# Substitutions in a minibinder against a flavin reductase family protein

The target is a flavin reductase family protein from a Bacillota bacterium.

Target sequence: MLRALDHPYAYAQLVADRLKKGIMVVSVDQNGKPNVMAASWGFFGYQWSRPVYIVPVQPPRYTHGLIAQSGEFVISVQPESMDDDMLFSGACSGRDVDKFQARGLTPVAMPIPGFKTPGISGALLHLACRVIHTAGAKPLSPHTFFFGEIVGAYADALP

Starting binder sequence: SDDINMNYFPKSEKTGKDVIAVLLKSEKGLSFFRLETDKPDEIRESIKTMTVDEAKDYLEKIKNQ

The two are predicted to dock like this:
Amino acid sequence: MLRALDHPYAYAQLVADRLKKGIMVVSVDQNGKPNVMAASWGFFGYQWSRPVYIVPVQPPRYTHGLIAQSGEFVISVQPESMDDDMLFSGACSGRDVDKFQARGLTPVAMPIPGFKTPGISGALLHLACRVIHTAGAKPLSPHTFFFGEIVGAYADALP
Amino acid sequence: SDDINMNYFPKSEKTGKDVIAVLLKSEKGLSFFRLETDKPDEIRESIKTMTVDEAKDYLEKIKNQ
């Protein structure tokens, strides 16, 4: 089962190393149906004295609308055995494809009251994030930057 | 209906090559390709004018080289 980490960045080097190739960002629609996208851009650290993960998402992406309406996302850092699932999730839209079903991915609930977005079972770890700020980056980038406070961090497939 | 979608990912640290993912969608289902290549733009330009069946044959040949 999920094991709470001592602090959100207990495995920061692992997160950074996996981010280089892409990691999985989970979001949900208003009915709780999960979607996943790949992201190879991201930032994490501290802002406003809180641990913050920042995920850039372009406005036309299905994920953008899901995060904007839910105010949540989960970073699931996948093992190498799931790297093809990560790449698949970046090659199509959840608007058109049920990615969890197509890849046989299993959602796992975050043990946080009121938090609805799952992680992906079998990932190395999960960072459960609640959006506390958004910002644009125009004219340099069309992305919306979602600033997610890490409200829970959990080991899954990590020992 | 039919669709061909390609996305770029950061270069492989092991091989130094570009990593691309291509998803082919048709009535027959989904076909997914993960490729590492020195010439990802050539692949993108080639599949741009292909049908799904043509792209599948092309990508399978590249994958097997």

All structures and outcomes are computed rather than measured, with each effect judged by comparing predicted interfaces.

## 1. Mutant F32V

Binder Phe32, on strand 3, rests against target Asp84, Leu87 and Phe88. With valine in its place, predicted affinity decreases, and the starting design remains the incumbent. The mutant has no reliable binding pose, but valine is probably too short to cover this helical patch as the ring does.

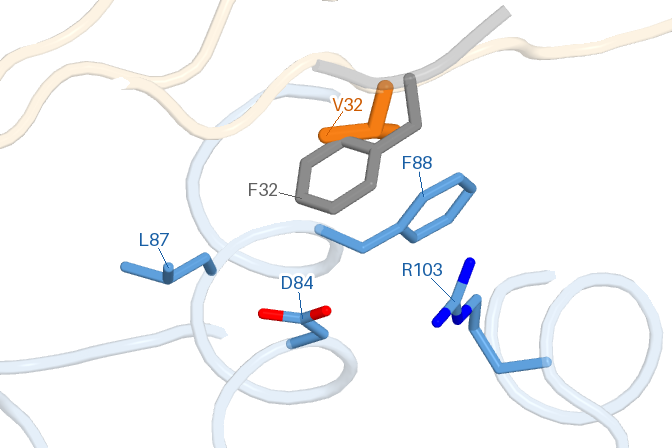
F32V laid onto the earlier design's pose, with the old side chain gray, the new one orange, and target Asp84, Leu87, Phe88 and Arg103 blue. The close-ups each come from a single predicted structure, whose polar contacts are dashed; the text follows the consensus of the predictions, so the two can differ.

## 2. Mutant N5I

Isoleucine replaces binder Asn5, a strand 1 residue that hydrogen-bonds to the backbone of target Ala91. The predicted effect is negative, and asparagine stays. The mutant's placement is uncertain, though the loss of a hydrogen-bonding amide is a plausible cause.

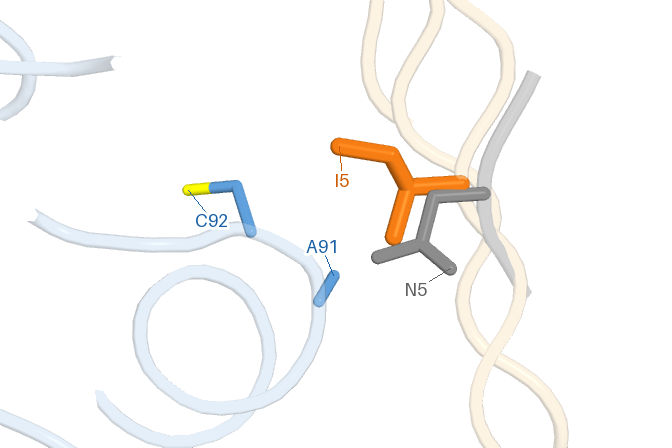
N5I beside target Ala91 and Cys92.

## 3. Mutant Y8T

Binder Tyr8, on strand 1, has no consistent contact with the target and is changed to threonine. The mutant comes out far ahead in the prediction and becomes the incumbent, so Y8T is carried forward. Thr8 also lacks a regular partner, leaving the gain unexplained by contacts. Threonine favors β-structure and may steady the strand bearing binder Asn7 and Phe9.

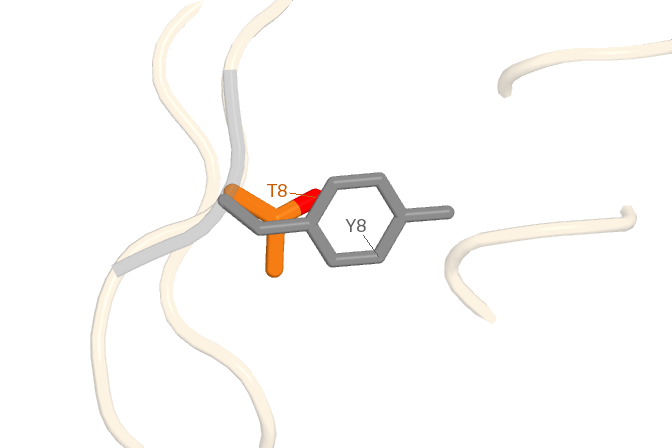
Y8T, with no target residue near enough to be drawn.

## 4. Mutant N7G

This substitution removes the side chain of binder Asn7, which hydrogen-bonds from strand 1 to the backbone of target Gly90. It is predicted to destabilize the complex and is dropped. Glycine only grazes target Gly90 and Ala91, and binder Phe9 loses contact with target Ala38. The hydrogen bond may therefore help position the strand.

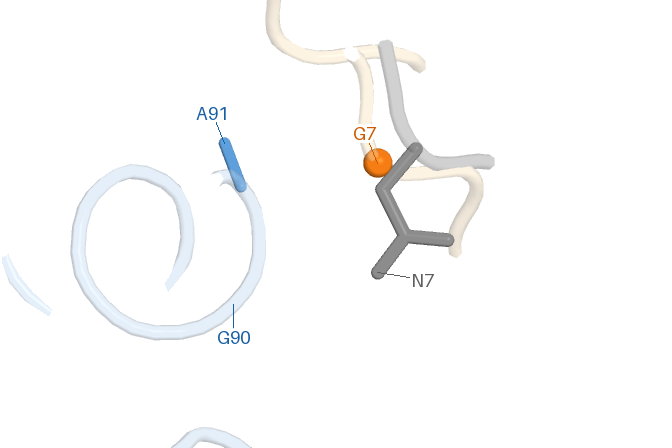
N7G next to target Gly90 and Ala91.

## 5. Mutant L30E

Binder Leu30, which lies on strand 3 against target Phe88, becomes glutamate. Predicted affinity decreases sharply, and the incumbent stands. Glu30 hardly reaches the ring, suggesting that a charged group is a poor substitute for leucine's nonpolar surface.

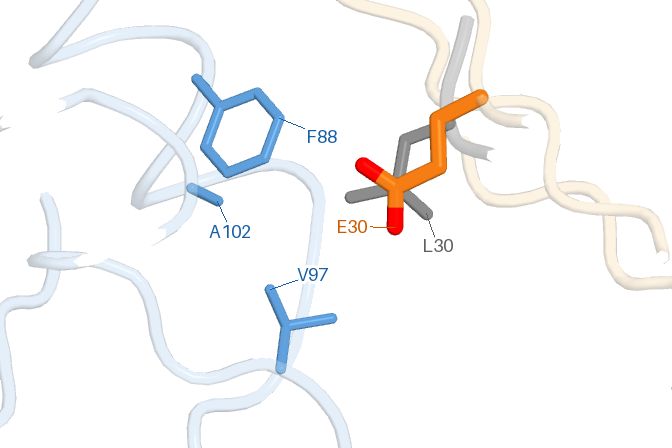
L30E with target Phe88, Val97 and Ala102.

## 6. Mutant L30R

The same binder leucine, in contact with target Phe88, is exchanged for arginine. The mutant is far inferior by the score and is set aside. Arg30 leaves the ring and merely brushes target Val97 and Ala102. Since both charges fare badly, lost hydrophobic packing is the likely common cause.

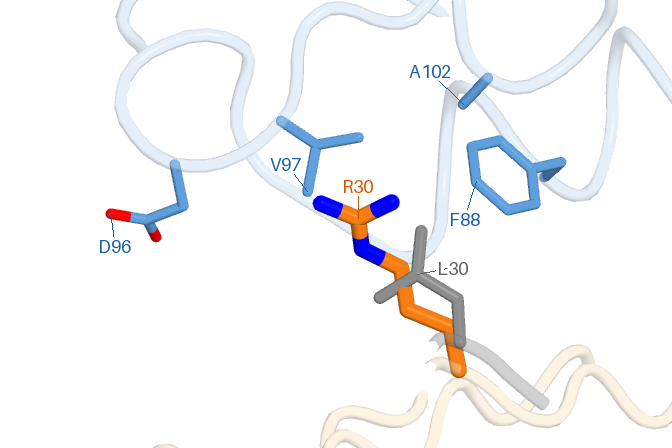
L30R among target Phe88, Asp96, Val97 and Ala102.

## 7. Mutant F9W

Binder Phe9, on strand 1, nestles among target Ala38, Met86, Leu87 and Gly90. Tryptophan here has a strongly negative predicted effect and is not kept. Trp9 trades target Gly90 for Ser40, while binder Pro10 loses target Lys20 and Ser40, and binder Val19 loses target Leu87. The larger ring seems to fit only by displacing its neighbors.

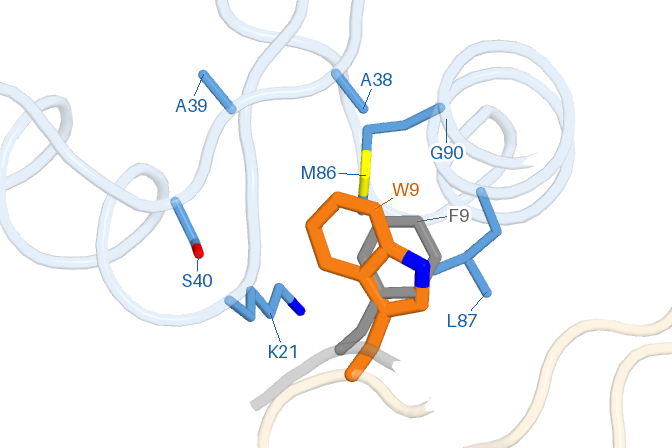
F9W with target Lys21, Ala38, Ala39, Ser40, Met86, Leu87 and Gly90.

## 8. Mutant R34S

Serine replaces binder Arg34, a strand 3 residue that forms a salt bridge with target Asp84 and leans on target Leu87. The mutant falls far behind in the prediction, so arginine is retained. Ser34 hydrogen-bonds to Asp84, but the Leu87 contact disappears, as does the bond from binder Asn7 to target Gly90. A short, neutral side chain apparently cannot supply arginine's charge and reach.

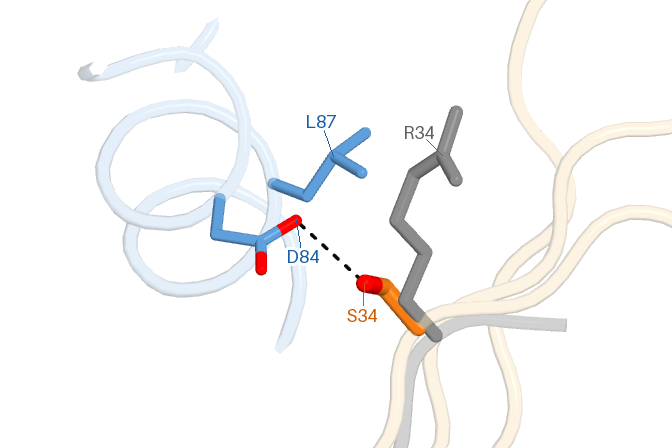
R34S facing target Asp84 and Leu87.

## 9. Mutant V19L

Binder Val19, on strand 2, touches target Leu87 and is lengthened to leucine. The substitution is predicted to destabilize the complex greatly and is discarded. No dependable pose emerges to explain this. Leucine may crowd the contact or suit the strand less well than β-branched valine.

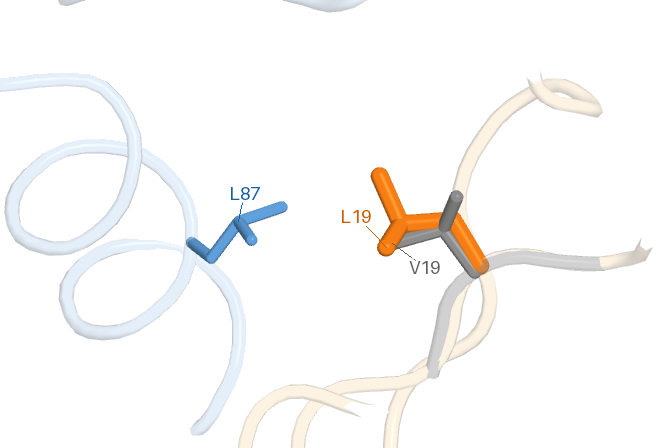
V19L near target Leu87.

## 10. Mutant F9L

Leucine takes the place of binder Phe9, whose ring meets target Ala38, Met86, Leu87 and Gly90. A large decrease in predicted affinity follows, leaving the incumbent unchanged. The mutant cannot be placed reliably, but the result suggests that hydrophobicity alone is insufficient here.

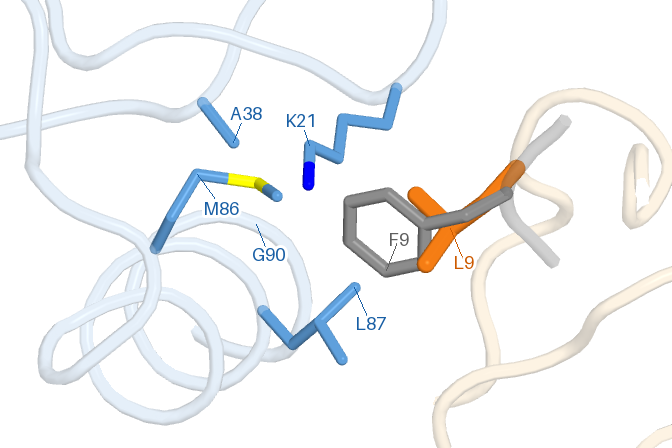
F9L with target Lys21, Ala38, Met86, Leu87 and Gly90.

## 11. Mutant E13A

Binder Glu13, a loop residue in only marginal contact with target Lys20 in the incumbent, is trimmed to alanine. The mutant is inferior by the score and is not adopted. Ala13 has no persistent target partner, although binder Lys25 gains a hydrogen bond to the backbone of target Asp96. Even a loosely placed negative charge may usefully attract Lys20.

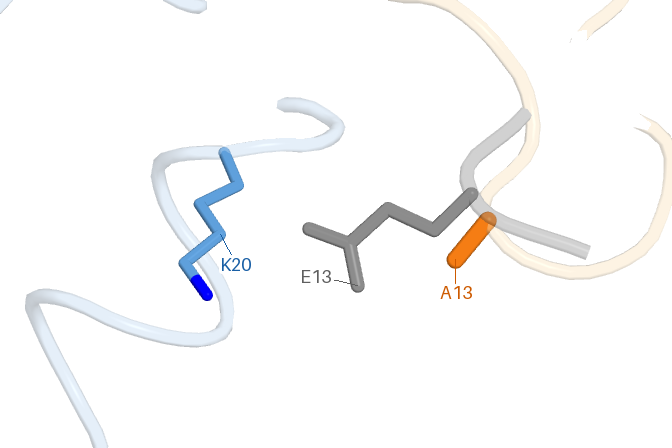
E13A near target Lys20.

## 12. Mutant E13D

Aspartate shortens binder Glu13, at the fringe of target Lys20, while keeping its charge. Predicted affinity is essentially unchanged, and the incumbent keeps glutamate. Asp13 forms a salt bridge with Lys20 without a net benefit, so the charge may matter more than its exact geometry.

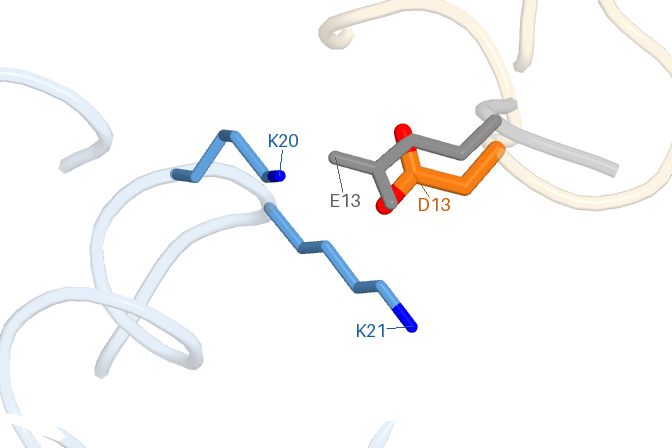
E13D beside target Lys20 and Lys21.

## 13. Mutant F9V

Binder Phe9, seated against target Ala38, Met86, Leu87 and Gly90, becomes valine. The predicted effect is strongly negative, and phenylalanine stays. The resulting pose is too uncertain to interpret, though valine probably cannot span these residues.

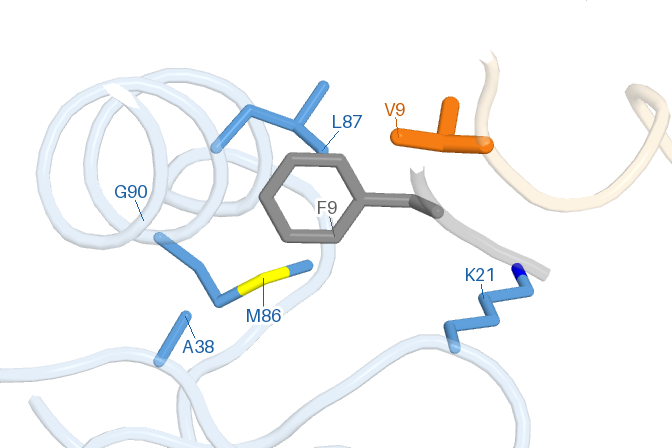
F9V with target Lys21, Ala38, Met86, Leu87 and Gly90.

## 14. Mutant F9N

Polar asparagine replaces binder Phe9 at the largely nonpolar patch of target Ala38, Met86, Leu87 and Gly90. The mutant comes out behind in the prediction and is dropped. Asn9 keeps only the Leu87 contact, while binder Asn5 gains a hydrogen bond to the backbone of target Ala91. That bond might partly offset the lost packing, as the penalty is smaller than with tryptophan, leucine or valine.

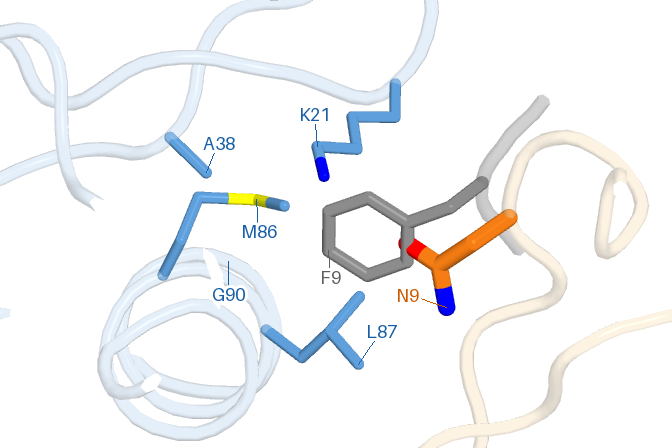
F9N with target Lys21, Ala38, Met86, Leu87 and Gly90.

## 15. Mutant L23V

Binder Leu23, on strand 2, contacts target Phe88 and Cys92 and is shortened to valine. Predicted affinity increases greatly, making this mutant, with both Y8T and L23V, the incumbent. Val23 keeps both partners and adds target Ala91, against which binder Asn7 now also rests. The compact side chain plausibly lets the sheet settle closer to this target loop.

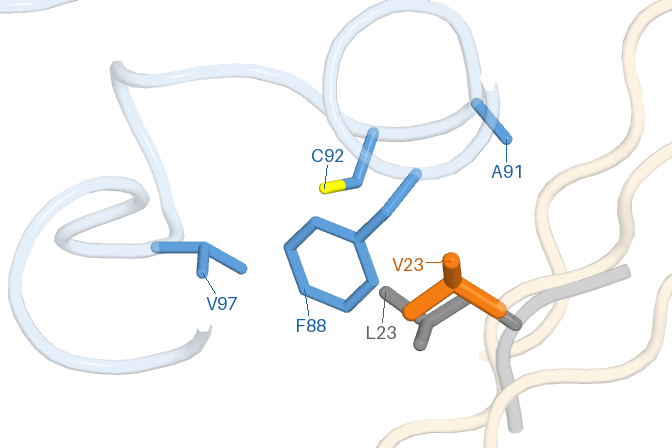
L23V among target Phe88, Ala91, Cys92 and Val97.

## 16. Mutant R34V

Valine replaces binder Arg34, which pairs with target Asp84 and lies against target Leu87. The predicted effect is negative, and the incumbent holds. Val34 preserves the Leu87 contact but loses the salt bridge. Elsewhere, binder Phe32 gains contact with target Arg103, and binder Asp3 approaches the like-charged target Asp96. As with serine, the missing charge pair is a likely cause, perhaps compounded here by repulsion.

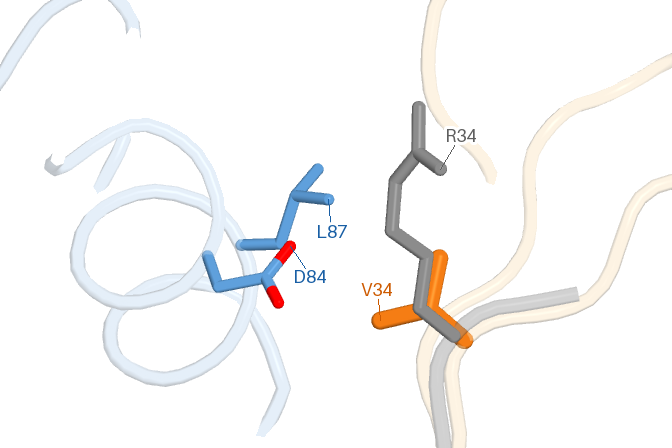
R34V facing target Asp84 and Leu87.

## Final design and what the predictions favor

The best design carries Y8T and L23V. It is far superior to the start by the score, and its interface is predicted with confidence.

Final binder sequence: SDDINMNTFPKSEKTGKDVIAVVLKSEKGLSFFRLETDKPDEIRESIKTMTVDEAKDYLEKIKNQ

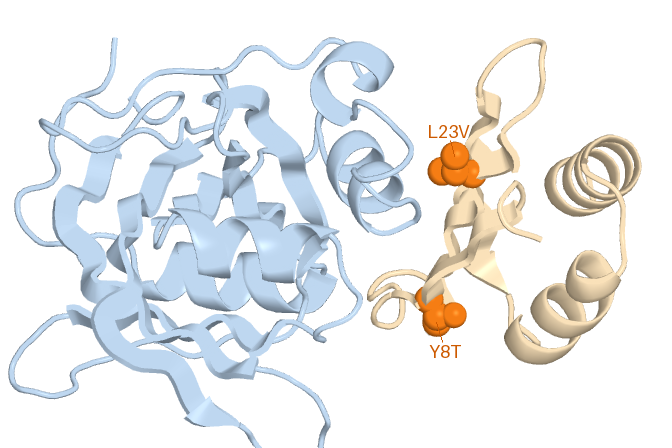
The final complex, with the target pale blue, the binder pale orange, and the side chains changed by Y8T and L23V as orange spheres.

The predictions favor a closely fitted nonpolar sheet face over target Leu87 and Phe88. On the binder, this means phenylalanine at positions 9 and 32, compact valine at 19 and 23, and leucine at 30. Binder Ala21 and Pro10 also contribute packing but are untested. Threonine is preferred to tyrosine at binder position 8, possibly because it supports the strand.

Around this core, the favored polar residues are binder Asn7 for the backbone of target Gly90, binder Arg34 for target Asp84, and either acidic residue at binder position 13 near target Lys20.

The predictions disfavor replacing the binder's Phe9, shrinking Phe32, enlarging Val19 or placing a charge at position 30. They also disfavor neutralizing position 13 or 34 and removing the amide at position 5 or 7.